# Minibinder variants against a DUF5659 domain-containing protein

The target is a DUF5659 domain-containing protein from Bacillota.

Target sequence: MTKEEALKIIKTENLQNYNWFSQRNTSHDEVGIIMKDNIWIVYSADERAYIRNQVKFQSESDALTEFIERLRADKILKSL

Starting binder: QNFENFPPSVPAIGYFLVRLARALGREPSLAEKLLPVGKELRERFGEEFERAVASAAEMERRRVEAALALLDELERRQ

A model of the two together, with the target as the first chain:
Amino acid sequence: MTKEEALKIIKTENLQNYNWFSQRNTSHDEVGIIMKDNIWIVYSADERAYIRNQVKFQSESDALTEFIERLRADKILKSL
Amino acid sequence: QNFENFPPSVPAIGYFLVRLARALGREPSLAEKLLPVGKELRERFGEEFERAVASAAEMERRRVEAALALLDELERRQ
């Protein structure tokens, strides 16, 4: 998966509440993807904006796949 | 349709379970709505689901244990 493909999925599927490669303060319940020191990190923040779950990748494609999967999971939860 | 893009990986399932547990902690009345979601995940993912539950418990043990207890109680009533 490329960045272009991921951004298209985000738009087409109306995926929300994420951090896309931005160095900023975390937001409540968000899923983020960042790159630091040549490693991709996909994380999720809790209701207090603390990072509770992160996974590290050496592949941008694998990181983008995990990032999209987490956003899809959030959308499923919100539809319940 | 709601399960069309269900997470395919253990880390993603674990994350989803944490989010379910947080929702149940805030509003326990959601248990009836969320029980079938948990059952479908278990059916779809089998042994991977059990690993995802363990992963979710490592992330937020008290929330996950409380959520499982509530859902187990509801299931026994049905």

All structures and binding outcomes described here are computed, not measured.

## R63E

Binder R63, in helix 4, forms a salt bridge with target E47. Predicted binding by the R63E variant resembles that of the reference (the best design so far, here the starting binder). E63 makes no lasting target contact, while binder N2 and F6 pick up contacts with target I76 and R72, respectively. The bridge may be dispensable, or these gains may offset its loss. R63 stays.

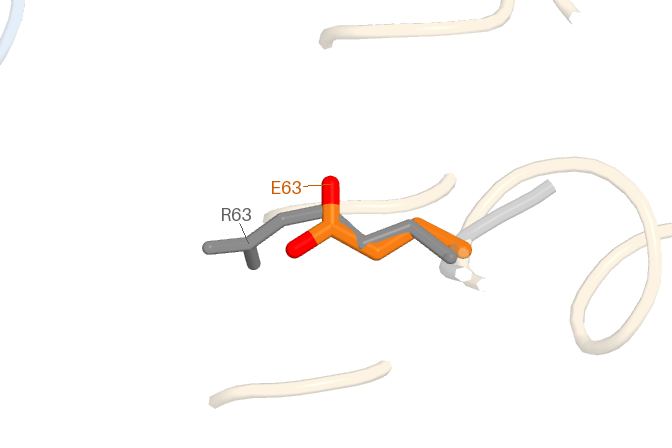
R63E, with the old binder laid onto the new pose, the old side chain gray and the new one orange; target residues, blue in close-ups, are too distant to appear here. Dashes in these pictures mark polar contacts in a single prediction; the text counts only contacts that most of the models share.

## P8M

Binder P8 sits in the N-terminal loop, against target E69. With P8M, predicted binding improves, and this design becomes the reference. M8 only grazes E69, so the contacts do not explain the gain; removing the proline ring may let the loop settle more comfortably.

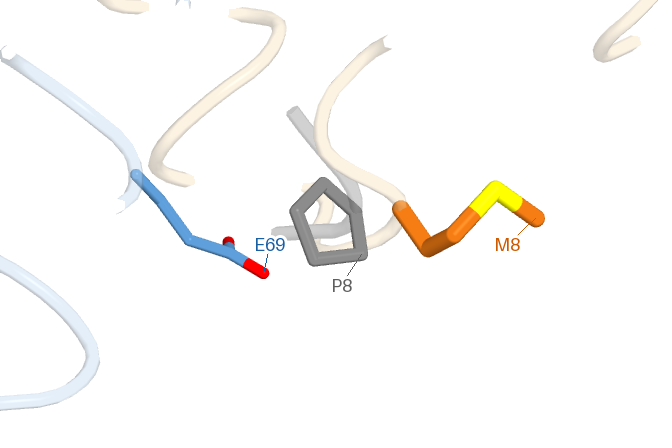
P8M beside target E69.

## A12R

Binder A12, in helix 1, also rests against target E69. In short, the prediction for A12R is much worse. The variant cannot be placed reliably on the target, perhaps because arginine needs more room than this site offers. A12 is kept.

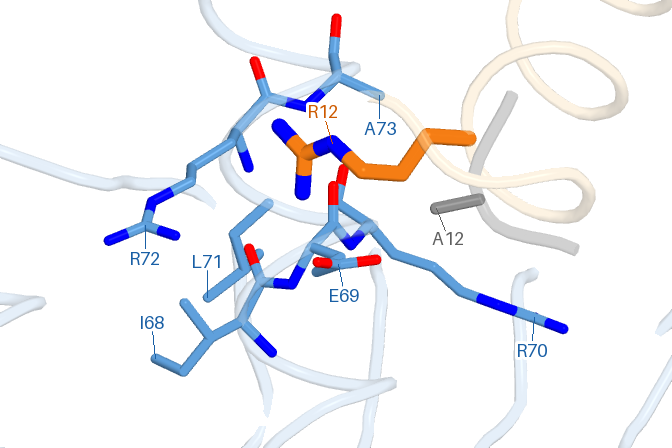
A12R laid onto the earlier design's pose, with target residues I68 through A73.

## R26H

Binder R26, in helix 1, lies against target E47. Binding by the R26H variant is predicted to trail far behind that of the reference, and no dependable bound arrangement emerges. Histidine is shorter and mostly uncharged, so it may lack the reach and charge that suit this acidic loop. R26 stays.

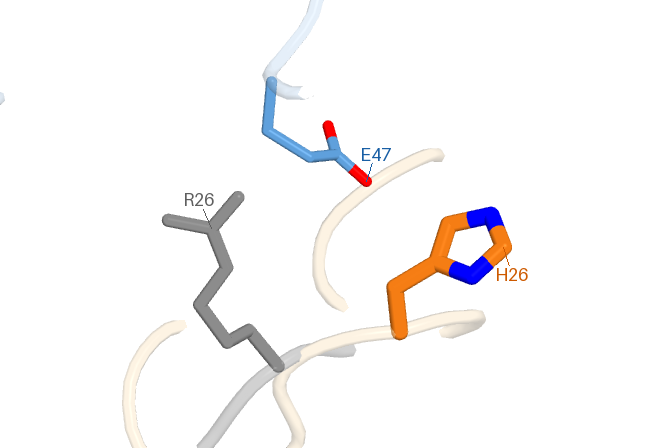
R26H beside target E47.

## A12N

This mutation puts a polar amide in place of the binder A12 methyl group that touches target E69. Predicted binding deteriorates sharply versus the reference, and the binding mode is uncertain. Since both asparagine and arginine fare badly, the position probably needs a very small side chain. Alanine remains.

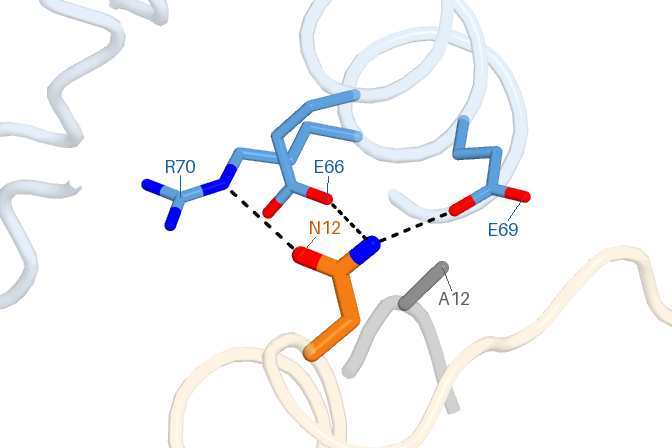
A12N with target E66, E69 and R70.

## R19Y

Binder R19, in helix 1, forms a salt bridge with target D74 and leans on target L77. The computed verdict on R19Y is far worse. No convincing complex is obtained, and R19 stays. Either the lost charge or the bulky, rigid ring could be responsible.

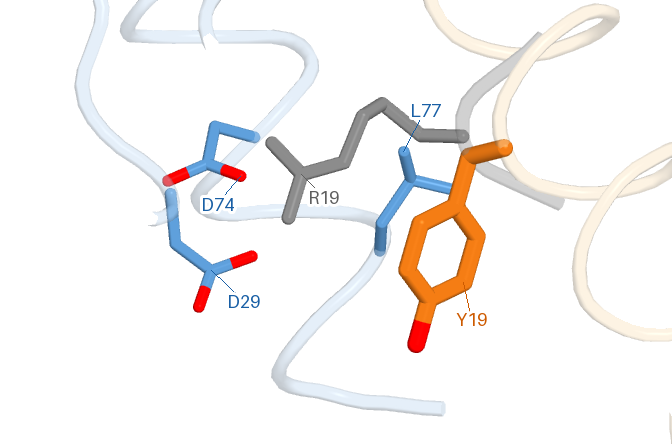
R19Y with target D29, D74 and L77.

## R19M

Methionine now replaces the same binder arginine, the partner of target D74 and L77. Modelled binding by the R19M variant resembles that of the reference, which is retained. M19 keeps the L77 contact without the salt bridge; elsewhere, binder F6 gains target R72 and binder L20 leaves L77. Charge therefore seems optional here, and tyrosine's problem is more likely its shape.

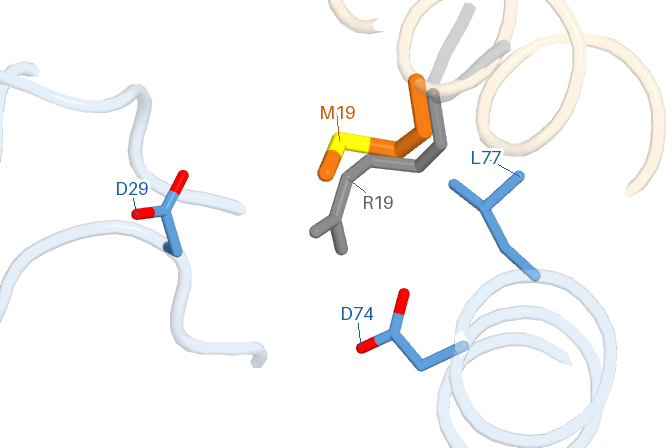
R19M with target D29, D74 and L77.

## K33R

Binder K33, in helix 2, lies against target L80 and hydrogen-bonds to its backbone. With K33R, predicted binding deteriorates greatly, so lysine stays. R33 keeps both interactions, while binder L34 gains contact with L80 and binder L20 loses target L77. These small shifts do not account for so large a drop.

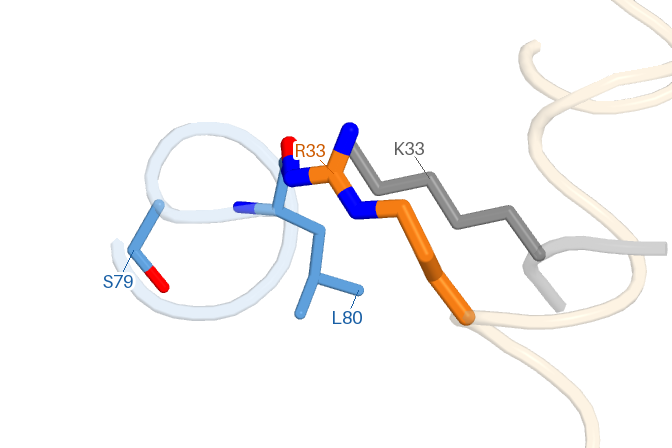
K33R with target S79 and L80.

## Y15W

Binder Y15, in helix 1, nestles among target V31, S44, R70, A73 and D74, and hydrogen-bonds to D74. Summed up, Y15W is predicted to be far worse. Its placement on the target is unresolved, plausibly because the larger indole does not fit between the target's strands and helix. The mutation is dropped.

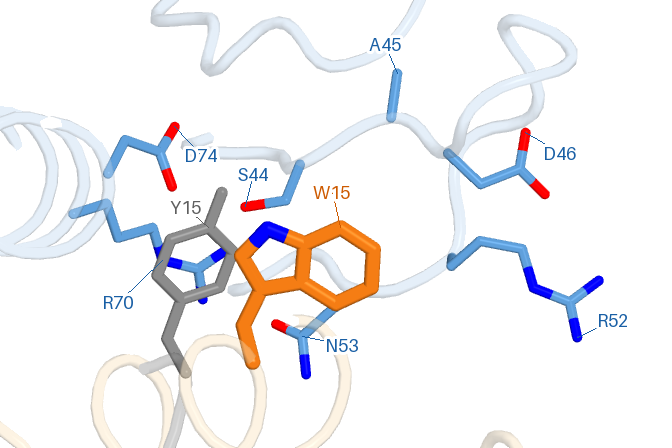
Y15W with nearby target residues, including S44, N53, R70 and D74.

## R19H

This design puts histidine at binder position 19, where arginine meets target D74 and L77. Expected binding by the R19H variant falls far short of the reference, with no reliable bound structure. R19 stays. Both rings fare badly while methionine is tolerated, suggesting that the site needs a long, flexible side chain.

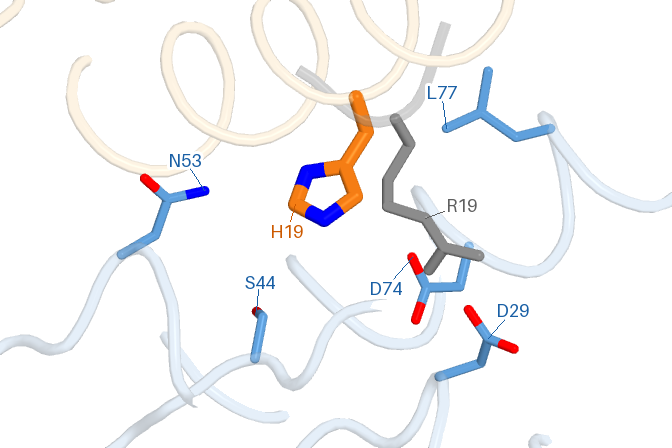
R19H with target D29, S44, N53, D74 and L77.

## M59D

Binder M59, in helix 4, touches N53 on a target strand. With M59D, predicted binding improves greatly, making this the new reference. D59 forms a salt bridge with target R52, and that charge pairing is the likely source of the gain.

Other contacts shift too. Binder F6 meets target R72, the binder P11 backbone hydrogen-bonds to target N53, and binder R22 trades contact with target D46 for a salt bridge to target E47. Binder S9 loses a hydrogen bond to target E69, and binder L20 leaves target L77.

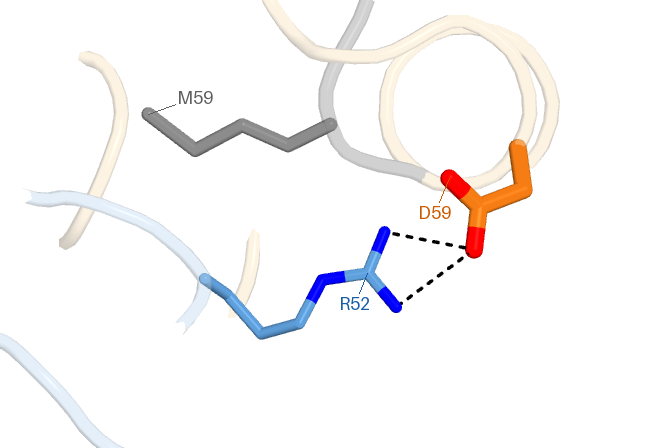
M59D beside target R52, with the old binder laid onto the new pose.

## Y15F

Y15F removes the hydroxyl from binder Y15, which hydrogen-bonds to target D74 and sits among target V31, S44, R70 and D74. In a word, the prediction is better, and the mutation is carried forward. F15 keeps the same packing without the hydrogen bond. Binder R19 leaves target L77, settles against target D29 and hydrogen-bonds to the backbones of target D29 and A45. Ring fit seems to matter more than the hydroxyl, whose removal may free R19 to reposition.

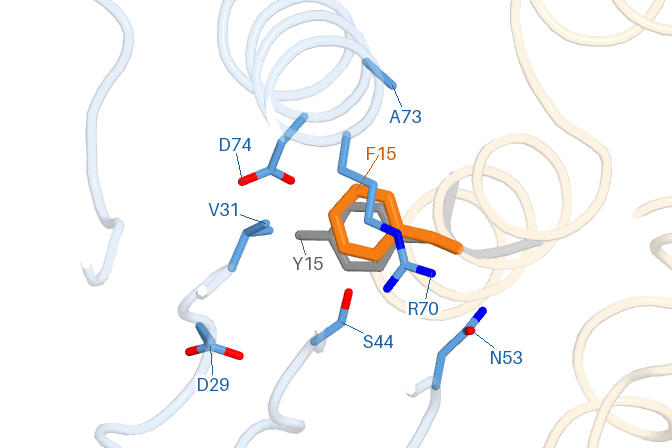
Y15F with surrounding target residues, including D29, V31, S44, R70 and D74.

## R22N

Binder R22, in helix 1, now forms salt bridges with target D29 and E47 and lies along E47. Predicted binding by the R22N variant is close to that of the reference, which keeps R22. N22 merely brushes E47, suggesting that the bridges add little net benefit, as is common for charges exposed to water.

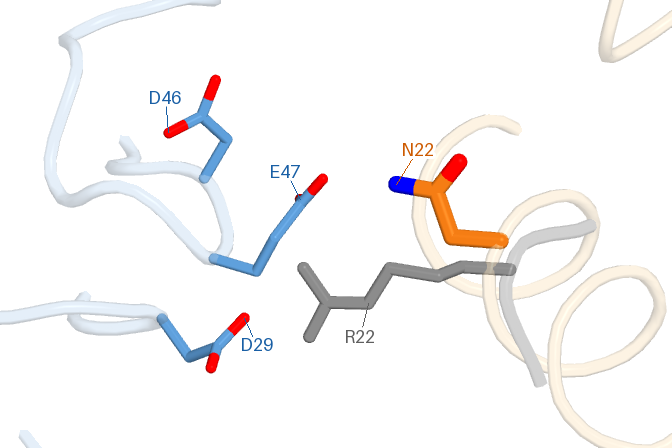
R22N with target D29, D46 and E47.

## M8L

Binder M8 makes only glancing contact with target E69 and A73. With M8L, predicted binding holds steady, and M8 stays. L8 sits more fully against E69 to no evident advantage. This fits the idea that the earlier gain comes from replacing proline rather than from anything specific to methionine.

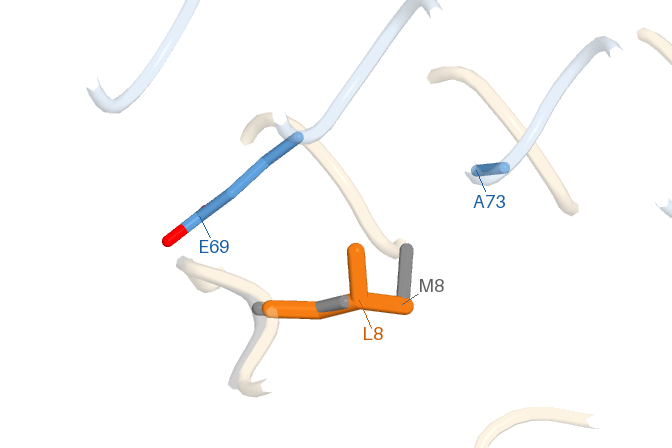
M8L with target E69 and A73.

## E4F

Binder E4, in the N-terminal loop, has no persistent contact with the target. The one-word prediction for E4F is better, and it becomes the reference. F4 rests on target I76; binder M8 also closes in on target A73, while binder V37 leaves target L80. Covering the nonpolar I76 side chain with an aromatic ring probably supplies the gain.

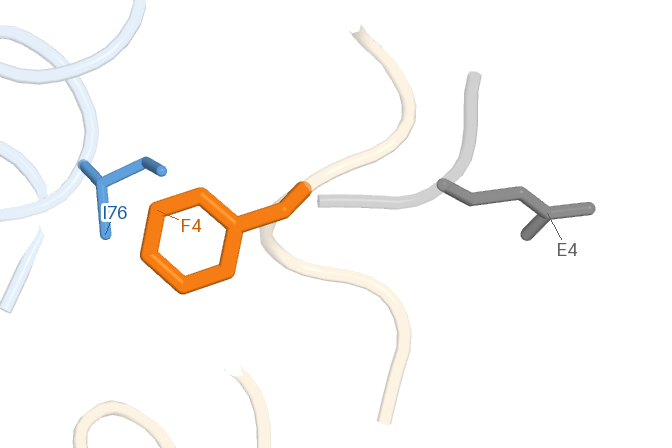
E4F beside target I76, with the old binder laid onto the new pose.

## R22T

A short, branched threonine replaces binder R22, the salt-bridge partner of target D29 and E47. Binding by the R22T variant is expected to resemble that of the reference, so R22 remains. T22 hardly reaches E47, binder V37 regains target L80, and binder L20 loses target L77. As with asparagine, the bridges appear dispensable.

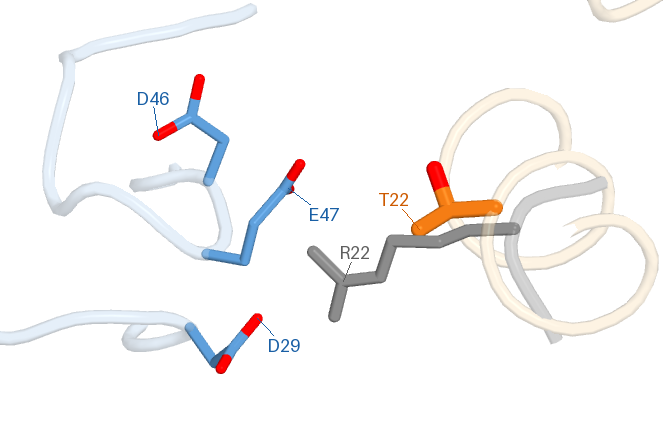
R22T with target D29, D46 and E47.

## K33H

In the current reference, binder K33 touches target L80 without the earlier backbone hydrogen bond. With K33H, computed binding holds steady, and lysine is kept. H33 still contacts L80, while binder M8 and L20 lose target A73 and L77, respectively. Positive charge seems unnecessary here. The contacts do not show why histidine is tolerated when arginine, tried in an earlier reference, is not.

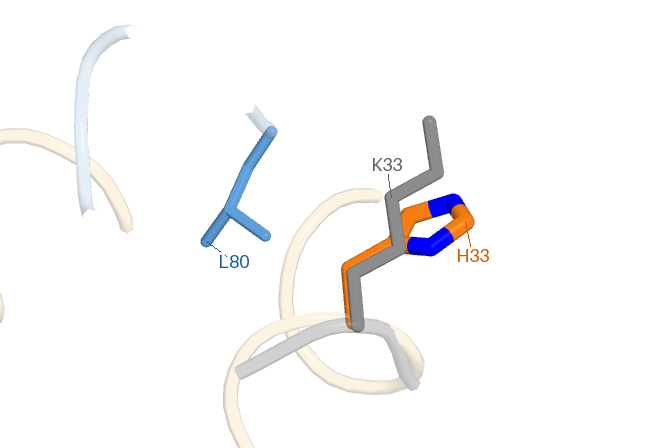
K33H beside target L80.

## E4F+P8M+Y15F+M59D

The best design overall is E4F+P8M+Y15F+M59D. It is predicted to bind far better than the starting binder, and its interface is modelled with confidence.

Final binder: QNFFNFPMSVPAIGFFLVRLARALGREPSLAEKLLPVGKELRERFGEEFERAVASAAEDERRRVEAALALLDELERRQ

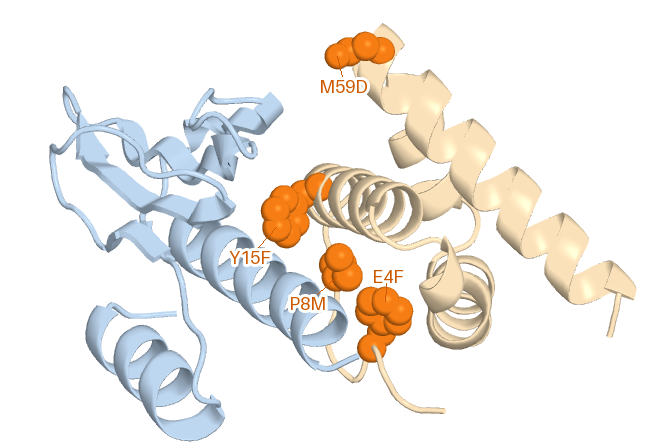
The whole final complex, with the target pale blue, the binder pale orange and the side chains that differ from the start as orange spheres.

The predictions favor an interface built around binder helix 1. At position 15, among target V31, S44, R70 and D74, they prefer phenylalanine to tyrosine. Position 12 appears to need a small side chain, and position 19 a long, flexible one such as arginine or methionine. Binder F16 and L20 add nonpolar contact across target A73, I76 and L77, though neither is varied here.

On either side of this core, the predictions favor aspartate at binder position 59 to pair with target R52, phenylalanine at position 4 to join binder F3 and F6 around target I76, and methionine or leucine over proline at position 8. The salt bridges from binder R22 and R63 each seem optional.

The binder changes to avoid, according to the predictions, are larger side chains at 12, tryptophan at 15, rings at 19, histidine at 26 and arginine at 33.